Minibinder design against KaiB

The target was the circadian clock protein KaiB from Bacteroidota, possibly a single domain of it. The binding site took in an exposed strand, a nearby loop bearing valine and phenylalanine, and parts of the surrounding helices. The binder was a 74-residue minibinder with three helices and a short strand. All structures were computed models of binder and target together, and all binding outcomes were predicted from them rather than measured.

Target sequence: MNKDENIKMVAEGKLVLQLYVSGMSANSMVAIENIKHLCDEHLEGAFQLEIIDIYKNPDLAAEEHIVFSPSLIKHFPLPRKTLIGNLSDTDKVVKALGLKIKGAS

Starting binder sequence: SNNYTLKELMEKIYELRKRIKDKEKLEKVEELFEQGYTYVIDEDGEDSEDYDKLKEVLEEALEVLEEIVEEIEQ

Predicted complex (target, then binder):
């Protein structure tokens, strides 16, 4: 029912995300699962998600000052936000990404 | 603790992490983060709801990392 409103908001300010992880740690795997699930439920390809392993990409992690993983950076739409943790707090993540939760019309 | 900004804490932590090769020791530092909690930090400043909470965790992480580095480097 409210999927059209979420899609419209994302399309107006395409969601650009980077998720920094440390290999296959338990928290990294949970974060990957959580962000992919959220994107599958609320977005139809109106996002870009790049998953970056800090041990394989140390220069990029250094540029972004990633000190702990998992960390999700929302580059666009502005303002830029950083979310630290395994992203299990779904309502908080949705709010931070600027998505509307309208399942309970 | 010592009026470090969040950015200063992250920079200090980053430099100490580079000196630790043992992933298990690094994972112990991550245990300081509250399980299931997501810290949200707005680039535009201290108005973020989690700024103080994250700063407190990072201050503790810095102390633990300093102890680890001292043990490794004697």
């Amino acid at each position: 029912m409210n999927k059209d409103e979420n899609i419209k908001m994302v399309a107006e300010g395409k969601l650009v995300l980077q998720l920094y992880v440390s290999g296959m740690s338990a928290n990294s795997m949970v974060a990957i699962e959580n962000i992919k699930h959220l994107c599958d439920e609320h977005l139809e390809g109106a996002f870009q998600l790049e998953i970056i392993d800090i041990y394989k990409n140390p220069d990029l992690a250094a540029e972004e000052h990633i000190v702990f993983s998992p960390s999700l950076i929302k580059h666009f739409p502005l303002p830029r936000k950083t979310l630290i943790g395994n992203l299990s707090d779904t309502d908080k993540v949705v709010k931070a990404l600027g998505l509307k939760i309208k399942g309970a019309s | 603790s010592n009026n470090y900004t969040l950015k200063e804490l992250m920079e200090k932590i980053y430099e100490l992490r580079k000196r630790i090769k043992d992933k298990e020791k690094l994972e112990k530092v991550e245990e300081l983060f509250e399980q299931g909690y997501t810290y949200v930090i707005d680039e535009d400043g201290e108005d973020s709801e989690d700024y103080d909470k994250l700063k407190e965790v990072l201050e503790e992480a810095l102390e633990v990392l300093e102890e680890i580095v001292e043990e490794i480097e004697q």

Each round mutated the parent sequence, meaning the best binder so far, and was compared with it.

Round 1. The binder received isoleucine in place of Phe33 and aspartate in place of Thr38. Phe33, in helix 2, had rested against target Phe68 and Ile84. Thr38, in the loop before the strand, had touched target Leu83 and made a backbone hydrogen bond to Lys92. With these mutations, the binder was predicted to bind worse, and the parent stayed. Ile33 reached only Phe68. Asp38 kept the Lys92 bond but left Leu83 to hydrogen-bond with the target backbone from Asn86 to Asp89. Lost nonpolar contact, or a negative charge near Asp89, may have outweighed the new bonds.

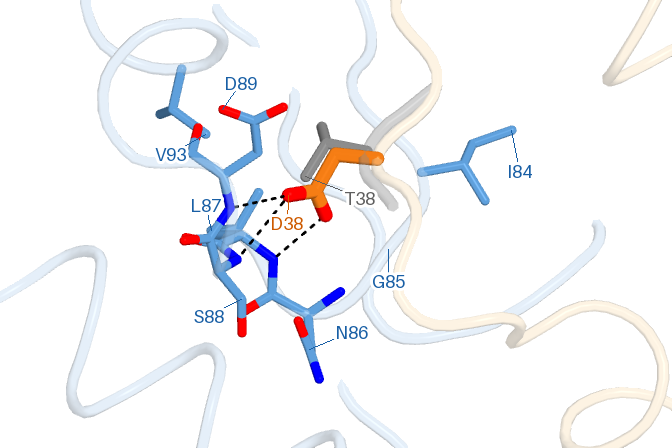
Aspartate in place of binder Thr38 beside target Ile84 to Asp89 and Val93, with the old side chain gray, the new one orange and target residues blue. Here and below, any dashes link polar atoms that lie close in one sampled model; some don't hold up in repeat predictions, and the text doesn't count them.

Round 2. Leucine went in place of Phe33, which had contacted target Phe68 and Ile84, and arginine in place of Glu49, a loop residue with no lasting target contact. The mutations left the modelled interaction essentially alone, and neither was kept. Leu33 reached both hydrophobic partners, while Arg49 found none. An aromatic ring therefore seemed unnecessary at position 33.

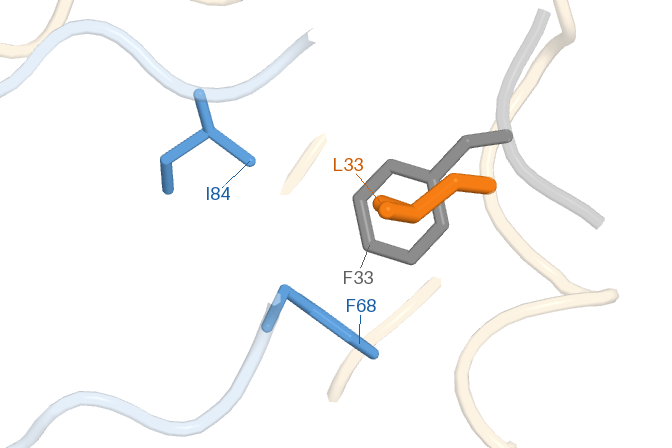
Leucine in place of binder Phe33, with target Phe68 and Ile84.

Round 3. Methionine was put in place of both Arg17 and Gln35. Arg17, in helix 1, had hydrogen-bonded to the backbone of target Val67, whereas loop residue Gln35 had no regular partner. Predicted affinity fell, and the variant was dropped. Met35 settled against target Phe68 and Ile84 and made backbone bonds with Ser69 and Asn86, but Met17 lost hold of the target. Methionine's side chain cannot donate a hydrogen bond, which may explain the decline, although the rearrangement around position 35 could also have contributed.

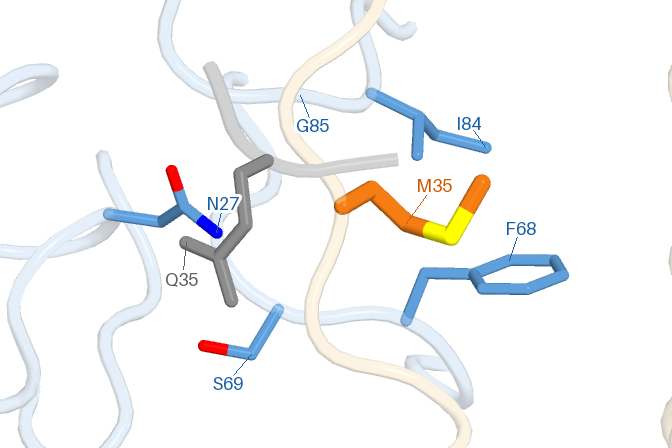
Methionine in place of binder Gln35, with the old binder laid onto the new pose, near target Asn27, Phe68, Ser69, Ile84 and Gly85.

Round 4. Helix 1 took serine in place of Glu11, which had only grazed target His65, and leucine in place of Ile13, which had lain against target Val67 and Phe68. Bearing these substitutions, the binder was expected to bind about as strongly, so the parent stood. Both new residues reproduced the old contacts, suggesting that the hydrophobic patch accepted either isomer at position 13.

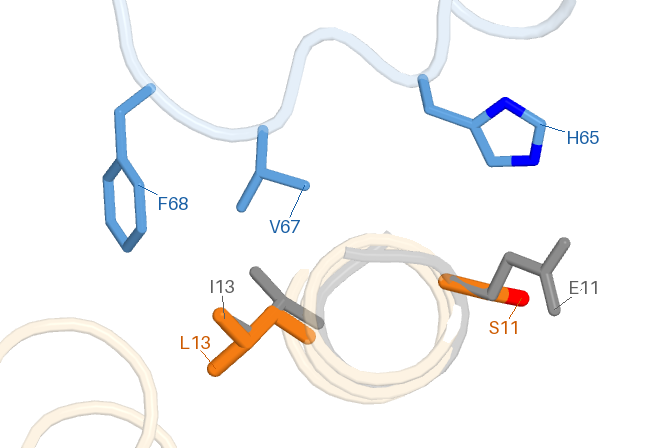
Leucine in place of binder Ile13 and serine in place of Glu11, with target His65, Val67 and Phe68.

Round 5. The mutations were phenylalanine in place of Tyr37 and tryptophan in place of Ile41. Loop residue Tyr37 had hydrogen-bonded to target Lys92, and strand residue Ile41 had paired backbones with target Thr82. Predicted recognition was poorer than in the parent, which was retained. Trp41 preserved the pairing and leaned on Thr82, but Phe37, lacking a hydroxyl, lost the Lys92 bond. Binder Ile13 and Val29 also slipped off target Phe68. Either the missing bond or the bulk of tryptophan could have been responsible.

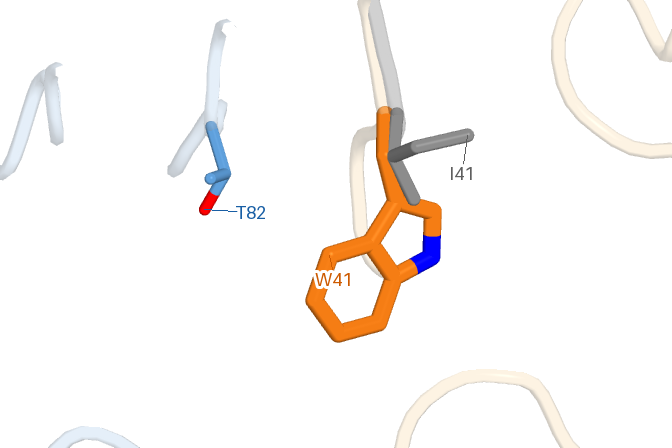
Tryptophan in place of binder Ile41, with target Thr82.

Round 6. Leucine in place of Ile13 was combined with serine in place of Glu30, in helix 2. Both old residues had touched target Phe68, and Ile13 also Val67. The modelled grip was about the same, and the parent remained. Leu13 held its contacts, while Ser30 merely brushed target Ser69. Binder Tyr14 gained contacts around target Val67, as Tyr39 and Leu54 lost target Ile84, so gains and losses may have cancelled.

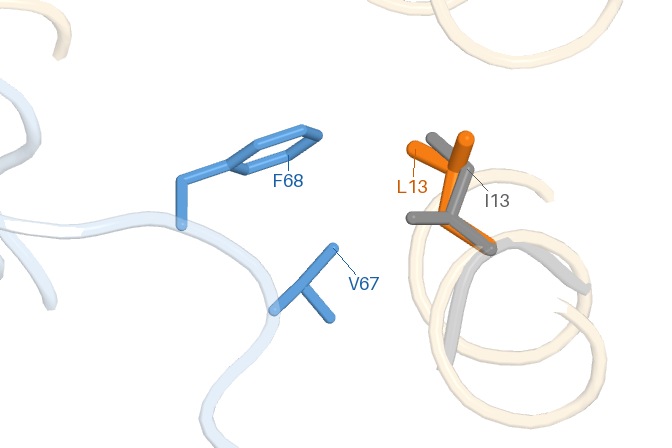
Leucine in place of binder Ile13, with the old binder laid onto the new pose, beside target Val67 and Phe68.

Round 7. Lysine went in place of Arg17, the hydrogen-bond donor to the target's Val67 backbone, and asparagine in place of Gly36, which had skimmed target Asn86, Ser88 and Asp89. With both present, the binder was predicted to bind much as before, and neither was adopted. Lys17 maintained the bond, as its amino group could plausibly stand in for arginine's donor. Asn36 added a hydrogen bond to Asn86 without evident benefit.

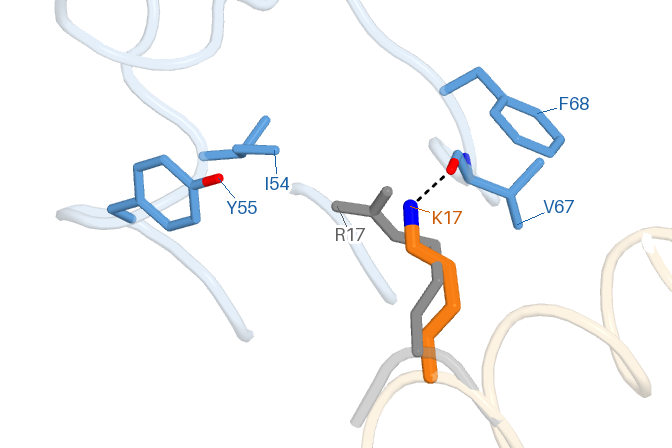
Lysine in place of binder Arg17, with target Ile54, Tyr55, Val67 and Phe68.

Round 8. Helix 1 received phenylalanine in place of Tyr14, which had sat against target Ala62, and lysine in place of Arg17, bonded to the target's Val67 backbone. The pair made little difference to the computed interaction, and the parent was kept. Phe14 touched both Ala62 and Val67, and Lys17 again supplied the bond. The ring at position 14 apparently sufficed without its hydroxyl.

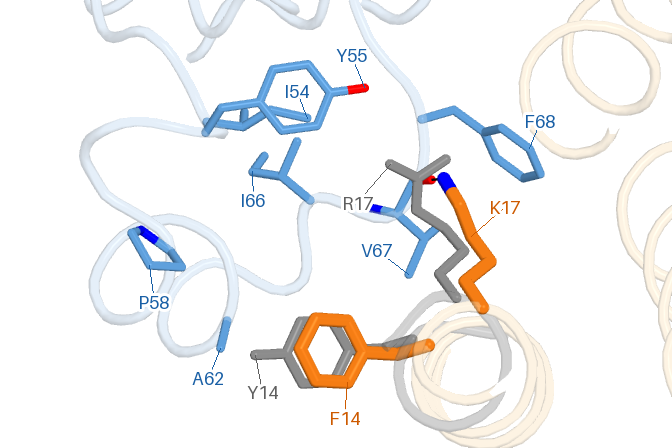
Phenylalanine in place of binder Tyr14 and lysine in place of Arg17, with target residues including Ala62, Val67 and Phe68.

Round 9. Leucine was put in place of both Glu43 and Asp50. Glu43, just past the strand, had lain against target Arg80 and paired backbones with it. Asp50, in helix 3, had formed a salt bridge with target Lys92. Predicted affinity dropped sharply, and the variant was discarded. The complex could not be modelled reliably, so no new contacts could be assigned. Removing acids that faced basic target residues was a likely cause, though their separate roles were unresolved.

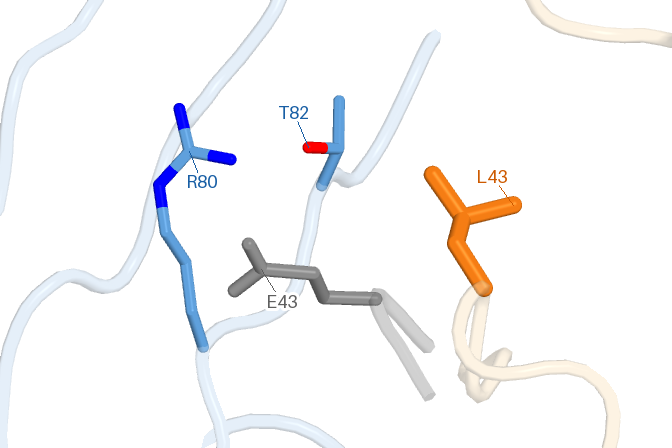
Leucine in place of binder Glu43, with the variant laid onto the earlier design's pose, beside target Arg80 and Thr82.

Round 10. The binder took threonine in place of Glu30, a neighbour of target Phe68, and aspartate in place of Ile41, the backbone partner of target Thr82. Bearing these mutations, it was expected to bind less strongly, and the parent stayed. Asp41 still paired with Thr82, but the binder shifted: Thr30 met target Tyr55, Ile13 lost target Val67 and Phe68, and Val29 lost Phe68. Since serine had been tolerated at position 30, suspicion fell on aspartate, which favors strands poorly, though threonine was not cleared.

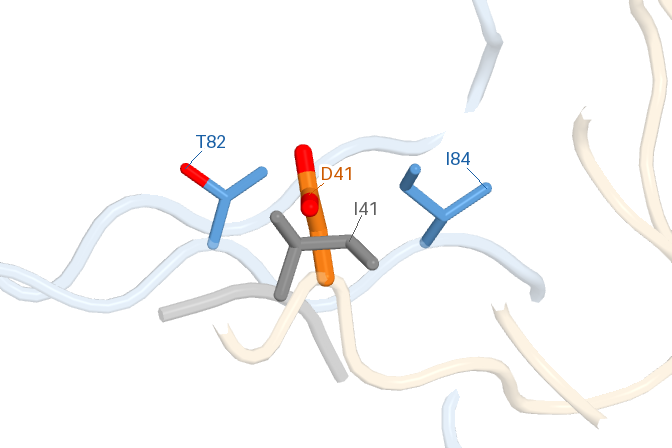
Aspartate in place of binder Ile41, with target Thr82 and Ile84.

Round 11. Phenylalanine in place of Tyr14, which had contacted target Ala62, came with asparagine in place of Gln35, which had no consistent contact. Predicted recognition roughly equalled that of the parent, which carried on. Phe14 again covered Ala62 and Val67, while Asn35 only brushed target Asn27 and Asn86. Both swaps were conservative and probably altered too little to matter.

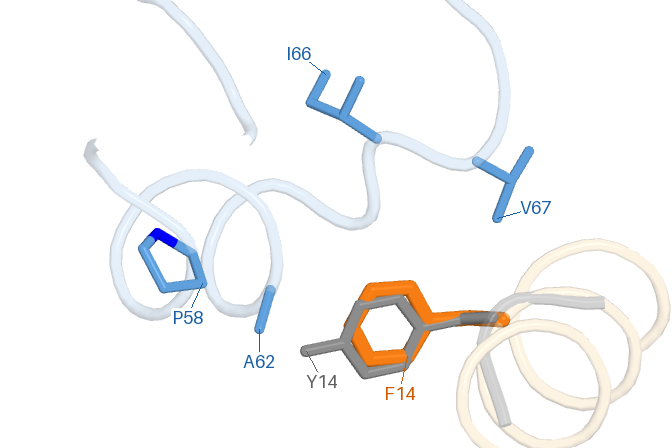
Phenylalanine in place of binder Tyr14, with target Pro58, Ala62, Ile66 and Val67.

Round 12. Asparagine went in place of Gly36, at the fringe of the target's Asn86 to Asp89 loop, and glutamine in place of Val40, a strand residue that had nestled against target Lys92 and Ala96. The modelled grip was worse, and the mutations were set aside. Asn36 touched target Ser88, while Gln40 gave up both of valine's partners for Leu83. As Asn36 had been tolerated in round 7, the likelier cause was a longer, polar side chain where a compact hydrophobic one had fitted.

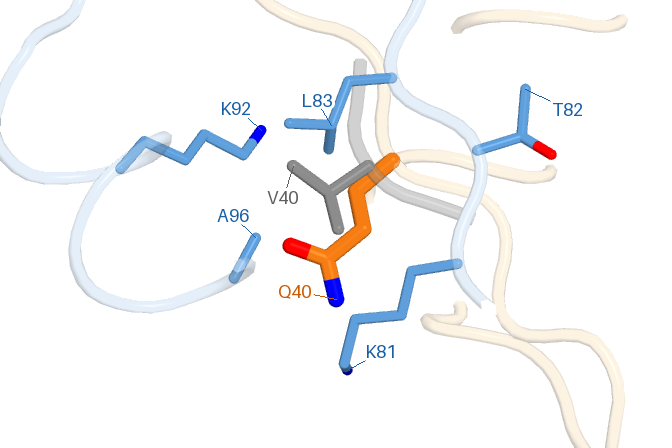
Glutamine in place of binder Val40, with target Lys81, Thr82, Leu83, Lys92 and Ala96.

Round 13. The mutations were aspartate in place of Glu30, which had leaned on target Phe68, and asparagine in place of Glu34, a loop residue without a stable partner. With them, the binder was predicted to bind better, and it became the parent sequence. Asp30 hydrogen-bonded to the backbone of target Ser69. Asn34 bonded to the backbones of target Ser69 and Asn86 and touched Asn27 and Gly85. The shorter polar side chains seemed well placed to satisfy exposed backbone groups, although neither was tested alone.

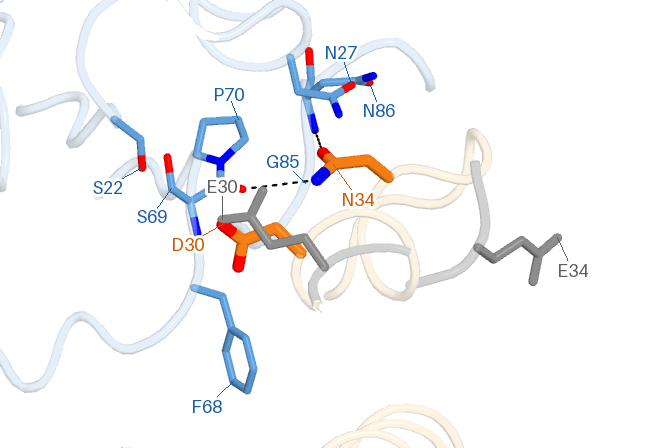
Aspartate in place of binder Glu30 and asparagine in place of Glu34, with target residues including Asn27, Phe68, Ser69, Gly85 and Asn86.

Round 14. The new parent received aspartate in place of Thr38 and phenylalanine in place of Tyr39. Thr38 had contacted target Leu83, Val93 and, through a backbone bond, Lys92. Tyr39, in the strand, had paired backbones with target Ile84. The mutations weakened the predicted interaction and were not kept. Phe39 maintained the pairing. Asp38 bonded to the backbone of target Asp89 but sat near its like charge and lost the nonpolar contacts, while binder Tyr37 lost its Lys92 bond. Together with round 1, this pointed to Asp38 without isolating it.

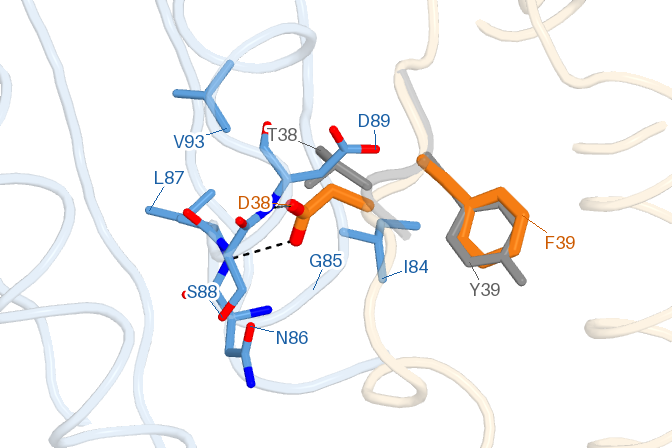
Aspartate in place of binder Thr38 and phenylalanine in place of Tyr39, with target Ile84 to Asp89 and Val93.

Round 15. Helix 2 took arginine in place of Lys23, which in this parent had touched target Tyr55, and isoleucine in place of Phe33, which had covered target Phe68 and Ile84. Predicted affinity rose, and the variant became the parent sequence. Arg23 stayed against Tyr55, and Ile33 reached both of its partners, unlike in round 1. The contacts did not explain the gain, since none was added and a few were lost elsewhere. Arginine's flat guanidinium may have suited the tyrosine ring, or isoleucine may have fitted better beside Asp30 and Asn34.

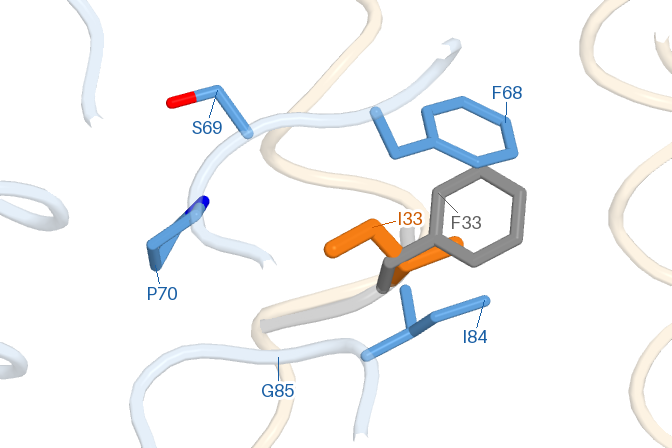
Isoleucine in place of binder Phe33, with target Phe68, Ser69, Pro70, Ile84 and Gly85.

Round 16. Aspartate went in place of Glu11, which had no sustained target contact, and lysine in place of Arg17, which had lain against target Val67 and bonded to its backbone. Bearing these substitutions, the binder was expected to bind with much the same strength, so the parent stood. Asp11 remained unengaged, and Lys17 kept the hydrogen bond, probably the main role of this position.

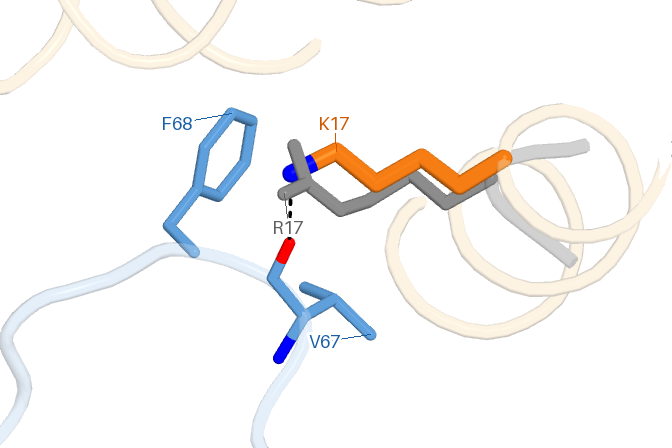
Lysine in place of binder Arg17, with target Val67 and Phe68.

The best design was the one from round 15, carrying Arg23, Asp30, Ile33 and Asn34. Its interface was modelled with confidence, and it was predicted to bind better than the starting binder.

Final binder sequence: SNNYTLKELMEKIYELRKRIKDREKLEKVDELINQGYTYVIDEDGEDSEDYDKLKEVLEEALEVLEEIVEEIEQ

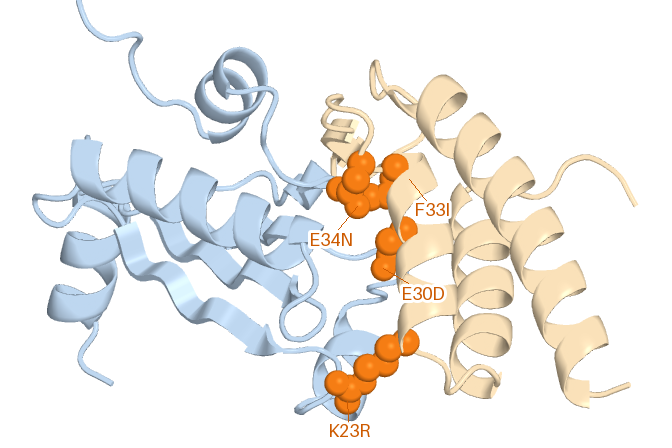
The whole final complex, with the target pale blue, the binder pale orange and the side chains that differ from the start as orange spheres.

Overall, the predictions favored a binder that paired residues 39, 41 and 43 with the backbone of target Ile84, Thr82 and Arg80, and covered target Val67, Phe68 and Ile84 with hydrophobic side chains at positions 10, 13, 33, 54, 58 and 61. Isoleucine or leucine served at 13, and aliphatic residues could replace phenylalanine at 33. Position 14 accepted either aromatic ring tried, and position 17 suited a donor, arginine or lysine, for the target's Val67 backbone. Short polar residues at 30 and 34, reaching the backbone of target Ser69 and Asn86, were favored together, as was Arg23 with Ile33.

The predictions also favored keeping binder Tyr37, Thr38 and Val40 around target Lys92, isoleucine at 41, and the acids at 42, 43 and 50 facing target Lys81, Arg80 and Lys92. Replacing both Glu43 and Asp50 with leucine was the change most clearly to avoid. Aspartate at 38, glutamine at 40, tryptophan or aspartate at 41, phenylalanine at 37 and methionine at 17 also appeared only in variants predicted to bind worse, though each came with a second mutation.